The target is UDP-4-amino-4,6-dideoxy-N-acetyl-alpha-D-glucosamine N-acetyltransferase from Robinsoniella.

Target sequence: MVLGVYGAGGNGKILVDLAETVNMFKQRWQEIVFIDDVIGVSESYRKRVYTFEEAITAYDPDEIEFAVSVGDPADRELLYRRIKDNGYYLATIIHPHSNISPSLIAGEGLIVANGFIGSDVTLGDNVAVGYMALIGHDTCVKSNTMISAGVFIAGHCSVEEKVYIGPAAAIRDRLRIGTASVIGMNAAVYKDVPAHTTAIGNPAKCIVRENGKKLF

Starting minibinder sequence: MVEITPEDLELLKRIFGSDDEDDIREFRRKYFGRDPNRKLREFSPEKLRSQYSLFLKRKAAREQ

All structures here are computer models, and the effects on binding are predicted from them rather than measured.

Does Y31V+G33V leave the starting design's predicted binding unchanged?

No, predicted binding goes down, and the starting design remains the current lead. The binder's Tyr31, in helix 2, rests against target Pro61 and Gly87 and makes a backbone hydrogen bond to target Tyr89, which binder Gly33 grazes from the following loop. With both valines, the binder cannot be placed reliably. Losing the ring may leave a gap, and losing glycine may strain the loop, but the two effects cannot be separated.

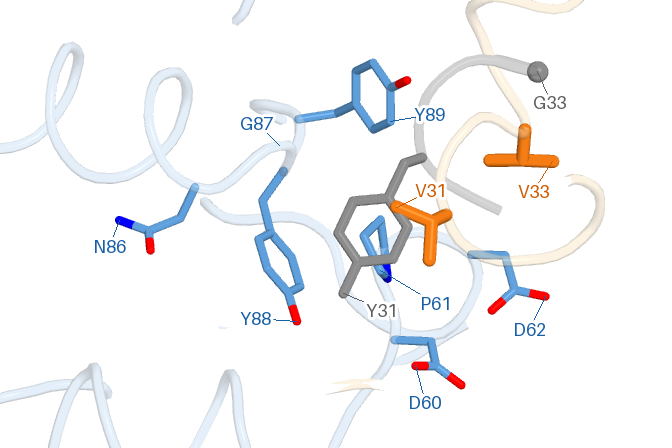
Y31V+G33V near target Pro61, Gly87 and Tyr89, with old side chains in gray, new ones in orange and target residues in blue. The close-ups each come from a single predicted structure, whose polar contacts are dashed; the description keeps to bonds found in a majority of the models.

Compared with the current lead, is A61R+R62K expected to bind better?

Yes, expected binding improves, and both edits are carried forward. In the binder's helix 3, Ala61 has no lasting contact, whereas Arg61 just reaches target Thr57 and Ala58. Lys62 keeps the salt bridges that Arg62 makes with target Asp60 and Glu63, though it gives up a hydrogen bond to the backbone of Ala58. Extra positive charge beside this acidic loop may explain the pair's benefit.

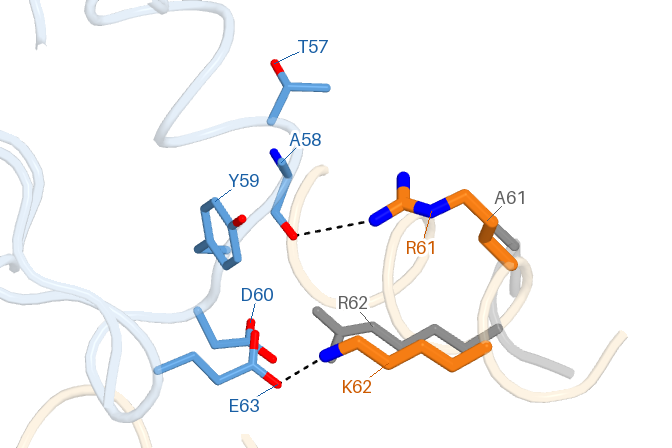
A61R+R62K beside target Thr57, Ala58, Asp60 and Glu63.

Is F32I+F43T predicted to be affinity-enhancing, affinity-reducing or neutral?

Strongly affinity-reducing, by the prediction, so the pair is dropped. The binder's Phe32, in helix 2, only brushes target Tyr89, while its loop residue Phe43 lies against target Asp85 and Gly87. The variant has no dependable bound structure. Replacing two aromatic rings with smaller, branched side chains may remove both interface packing and support for the binder's own fold.

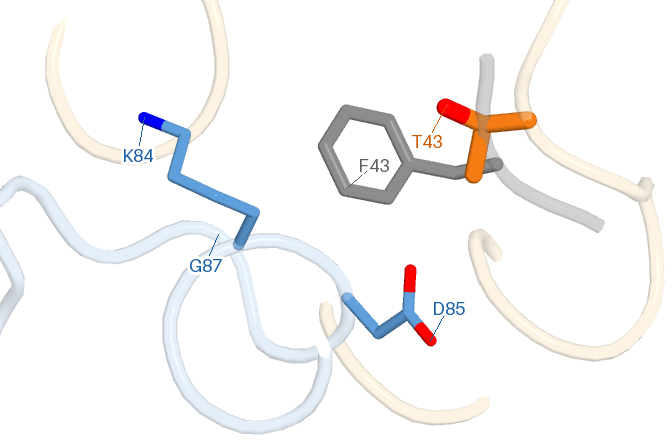
F43T with target Lys84, Asp85 and Gly87.

Is modelled binding impaired by Y31W+K47R?

Yes, it is impaired in the model, and neither edit stays. Binder Trp31 keeps the tyrosine's contacts and adds packing against target Asn86 and Gly87. In helix 3, where Lys47 only skims target Asp85 and Asn86, Arg47 packs against and hydrogen-bonds to both. Elsewhere, however, binder Arg34 loses its hydrogen bond to the backbone of target Leu90, and binder Arg58 stops packing against target Ala58. The larger side chains may gain local contacts at the cost of the overall fit.

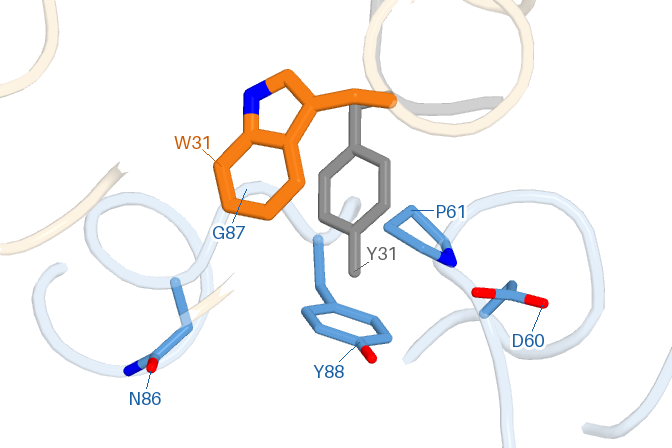
Y31W with target Pro61, Asn86 and Gly87.

Does E21V leave computed binding where it is?

No, computed binding rises, and this variant becomes the current lead. Neither glutamate nor valine at this helix 2 position makes a persistent contact with the target, and binder Gln51 even loses a hydrogen bond to target Asn86. The contacts do not explain the gain. One possibility is that removing a negative charge eases the approach to an acidic surface.

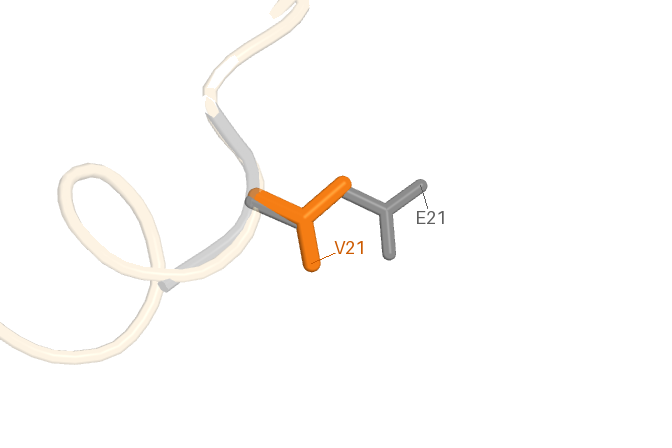
E21V on the binder, with no target residue near enough to be drawn.

Set against the current lead, does K47Q+S50N improve predicted binding?

Yes, predicted binding improves, and both helix 3 edits are kept. Going into this step, binder Lys47 forms a salt bridge with target Asp85, which Gln47 merely brushes. Neither Ser50 nor Asn50 engages the target consistently. The contacts offer no clear reason for the result, although exposed salt bridges often contribute little because water already stabilizes their charges.

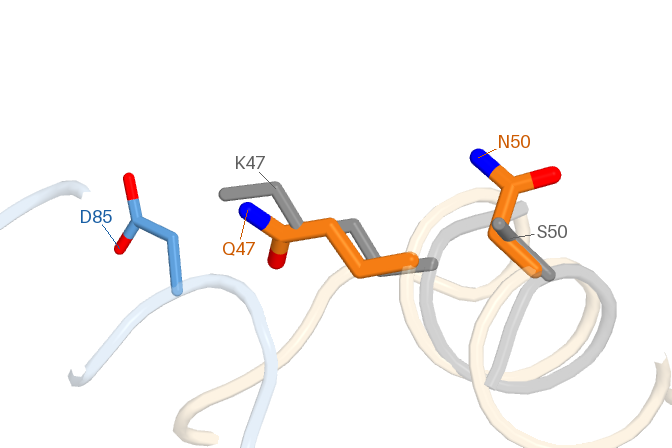
K47Q+S50N with target Asp85.

How should R38Y+N50S be classed: as raising predicted affinity, lowering it or neutral?

It lowers predicted affinity greatly and is discarded. Despite lying near the positive charge of target Lys84, the binder's loop residue Arg38 is well connected. It hydrogen-bonds to target Tyr89 and the backbones of Gly87 and Tyr88, and it packs against Gly87 and Tyr89. Binder Asn50 has no regular partner on the target. No trustworthy docking emerges for the variant. Tyrosine probably cannot reproduce arginine's spread of hydrogen bonds, though the return to Ser50 may also contribute.

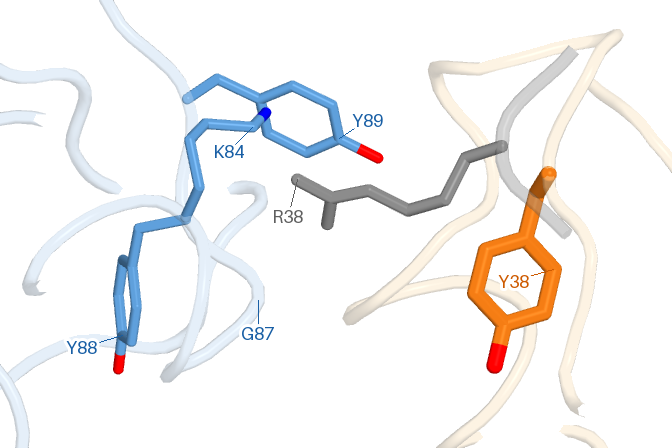
R38Y with target Lys84, Gly87, Tyr88 and Tyr89.

Is Q47I expected to impair binding?

Yes, expected binding is badly impaired, so the binder keeps Gln47. Both side chains make only glancing contact with target Asp85. The losses lie farther along helix 3, where binder Gln51 no longer packs against target Asn86, nor binder Leu54 against target Ile56. Isoleucine is nonpolar and branches close to the backbone, so it may alter how this helix sits on the target.

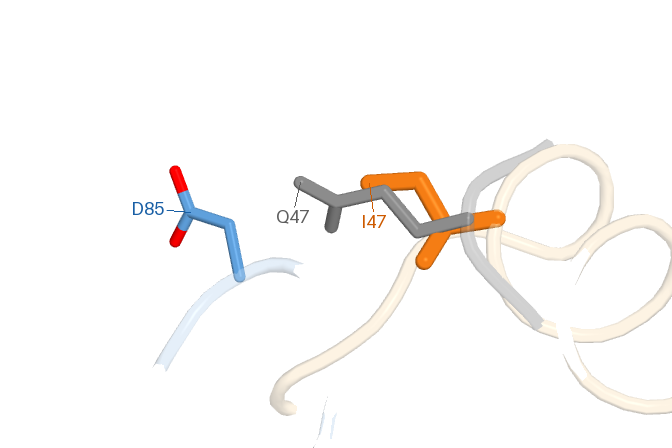
Q47I beside target Asp85.

Does predicted binding stay the same with L54I+R61D?

No, predicted binding falls steeply, and the current lead stands. In helix 3, binder Leu54 makes a hydrophobic contact with target Ile56, and binder Arg61 now hydrogen-bonds to the backbone of target Thr57. The variant's placement is too uncertain to show new contacts. Aspartate may be repelled by the nearby acidic loop, and isoleucine may fit less well than leucine. Either or both could be responsible.

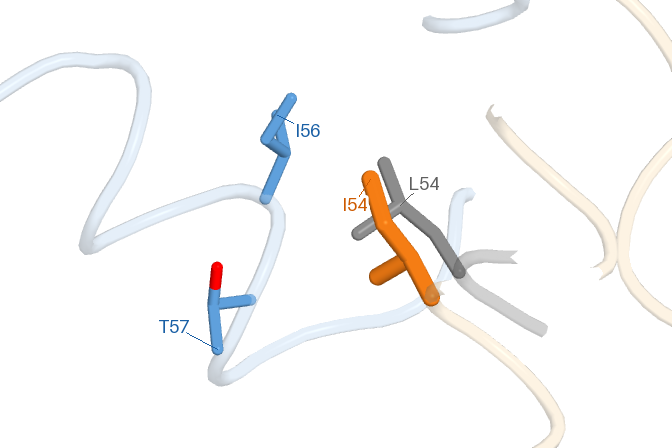
L54I with target Ile56 and Thr57.

Does the Q51M version bind better than the current lead in the model?

Yes, modelled binding is better, and Met51 is carried forward. Binder Gln51, in helix 3, hydrogen-bonds to the backbone of target Asp85 and leans on Asn86. Methionine retains only the contact with Asn86. A flexible, nonpolar side chain sheds water more cheaply than an amide does, which may outweigh the lost hydrogen bond.

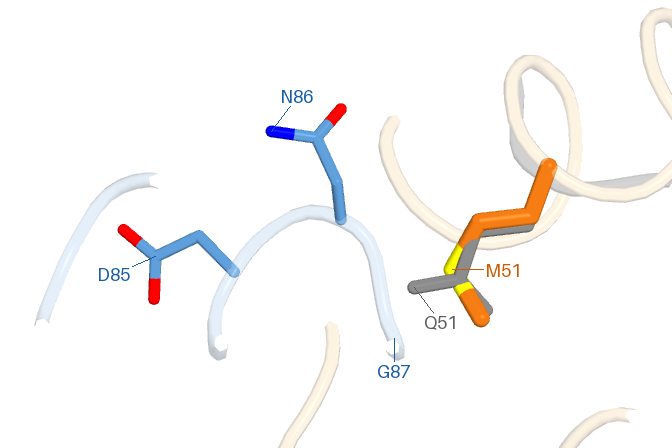
Q51M with target Asp85, Asn86 and Gly87.

Does F32Y+K62S count as enhancing, reducing or neutral for computed affinity?

It reduces computed affinity by a wide margin and is set aside. Binder Tyr32 grazes target Tyr89 much as phenylalanine does. Near the end of helix 3, the short, uncharged Ser62 loses the salt bridges from Lys62 to target Asp60 and Glu63. That loss is a plausible cause, but the new hydroxyl at position 32 could also disturb the binder's internal packing.

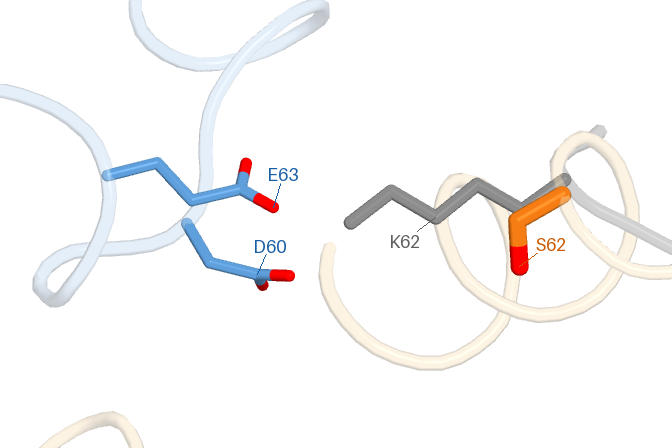
K62S with target Asp60 and Glu63.

Does D35L harm predicted binding?

Yes, predicted binding suffers severely, and Asp35 stays. Either side chain at this binder loop position lies against target Tyr89, but with leucine, the neighboring binder Arg34 loses its hydrogen bond to the backbone of target Leu90. Aspartate often stabilizes turns, so it may hold this loop in a shape that leucine does not support.

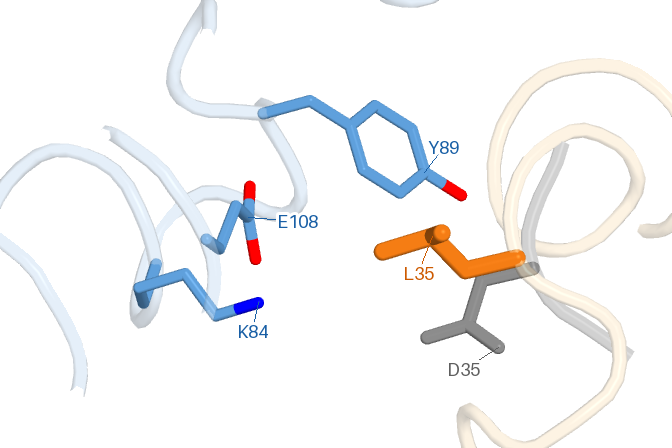
D35L with target Lys84, Tyr89 and Glu108.

Is expected binding unchanged by R61H+K62Y?

No, expected binding drops, and the pair is not kept. Neither new ring in helix 3 stays in touch with the target. The binder loses both the hydrogen bond from Arg61 to the backbone of target Thr57 and the salt bridges from Lys62 to target Asp60 and Glu63. Long, positively charged side chains appear to suit this patch better than aromatic ones.

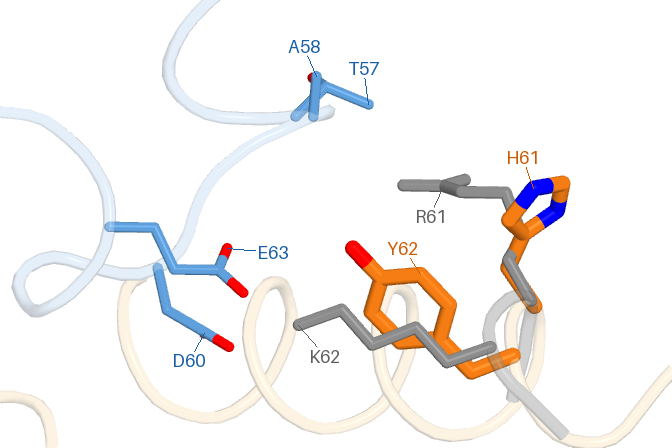
R61H+K62Y near target Thr57, Ala58, Asp60 and Glu63.

Relative to the current lead, does R38M improve computed binding?

No, computed binding declines, so Arg38 is retained. Met38 in the binder's loop still lies against target Gly87 and Tyr89, and it removes the positive charge near target Lys84. However, it makes none of arginine's hydrogen bonds, and the bond from binder Arg34 to the backbone of target Leu90 disappears too. This single edit suggests that the polar network is worth more than relief from charge repulsion.

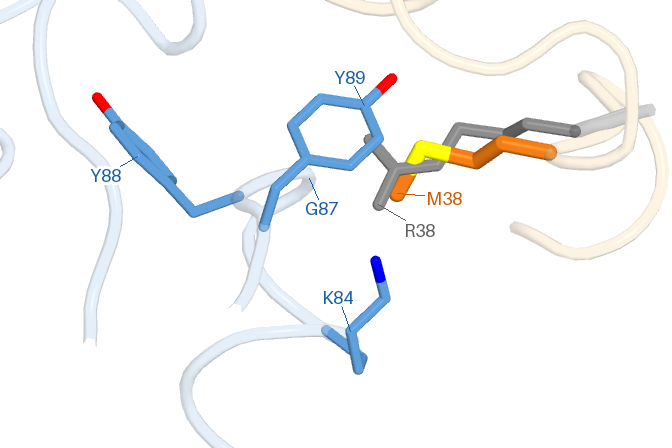
R38M with target Lys84, Gly87, Tyr88 and Tyr89.

In the predictions, is R34Q+F43L affinity-enhancing, affinity-reducing or neutral?

It is predicted to be sharply affinity-reducing, and both loop edits are left behind. Binder Arg34 forms a salt bridge with target Glu65 and bonds to the backbone of Leu90. Gln34 still rests on target Tyr89, but trades those links for a hydrogen bond to the backbone of target Pro61. Meanwhile, binder Leu43 loses the phenylalanine's packing against target Asp85 and Gly87. The missing charge and the missing ring may both matter.

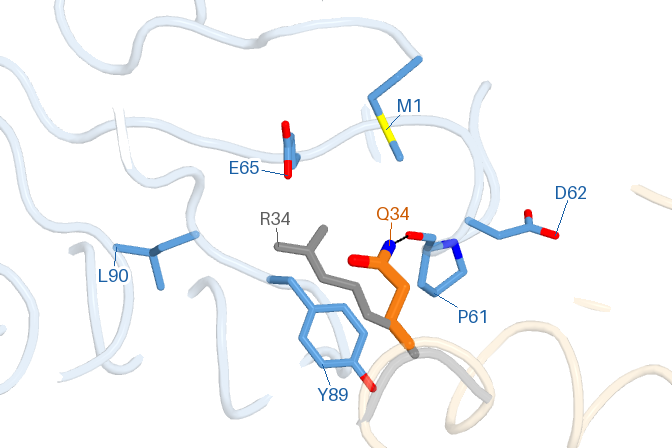
R34Q with target Pro61, Glu65, Tyr89 and Leu90.

Is binding predicted to be weakened by R38Y+R58N?

Yes, predicted binding is far weaker, and the current lead is kept. Binder Arg58, in helix 3, stretches along the target from Thr57 to Asp60. It forms a salt bridge with Asp60 and hydrogen-bonds to target Tyr88 and the backbone of Ile56. With both this residue and the hydrogen-bonding Arg38 replaced, the binder finds no convincing position. Asparagine is probably too short to cover that stretch, but R38Y also appears in an earlier variant that docks unreliably, so the loss cannot be assigned to R58N alone.

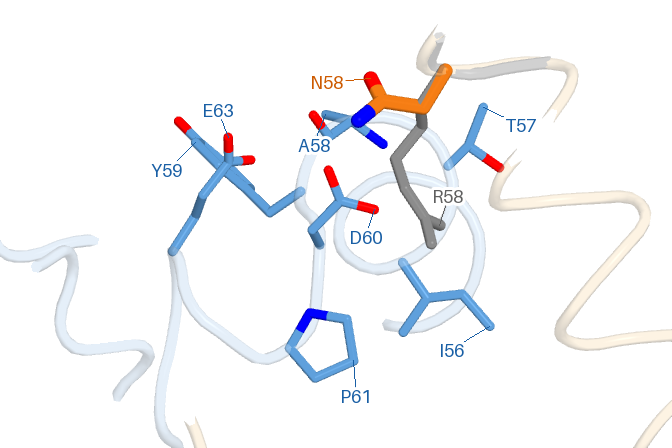
R58N, with the variant laid onto the earlier design's pose, near target Ile56, Thr57, Ala58, Tyr59 and Asp60.

Which design comes out best overall?

It is the one carrying E21V+K47Q+S50N+Q51M+A61R+R62K, which has a confidently modelled interface and is predicted to bind far better than the starting design.

Final sequence: MVEITPEDLELLKRIFGSDDVDDIREFRRKYFGRDPNRKLREFSPEQLRNMYSLFLKRKARKEQ

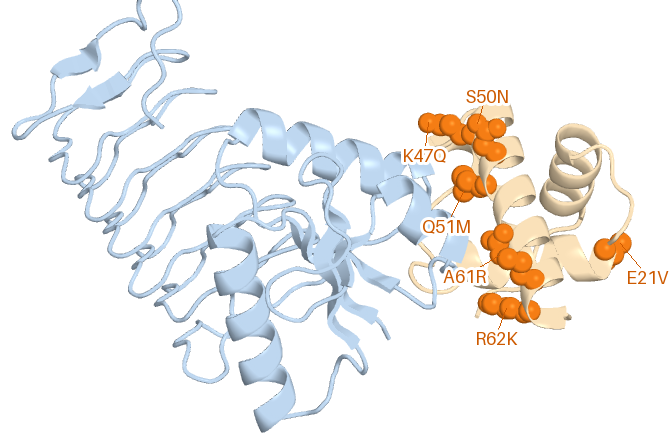
The whole final complex, with the target in pale blue, the binder in pale orange and the side chains that differ from the start as orange spheres.

What does this target want from a binder?

The predictions favor long, positively charged side chains facing the target's acidic residues. Binder Lys30 pairs with target Asp60 and Asp62, binder Arg58 with target Asp60, binder Lys62 with target Asp60 and Glu63, and binder Arg34 with target Glu65. The binder's arginines at 34, 38, 58 and 61 also hydrogen-bond to the target's backbone, with the most direct evidence of their value coming from position 38.

Around these polar contacts, the favored design keeps the aromatic Tyr31 and Phe43 against target Gly87 and nearby residues, and it sets the nonpolar Met51 and Leu54 against target Asn86 and Ile56, respectively. The predictions also favor Asp35 in the binder's loop, Val21 away from the interface, and the neutral, polar pair Gln47 and Asn50 in helix 3.

They argue against removing positive charge from the interface, shrinking its aromatic rings, or placing leucine at 35 or isoleucine at 47, although the first two warnings rest mostly on paired edits. They also caution against adding bulk for local contacts when established contacts elsewhere are lost.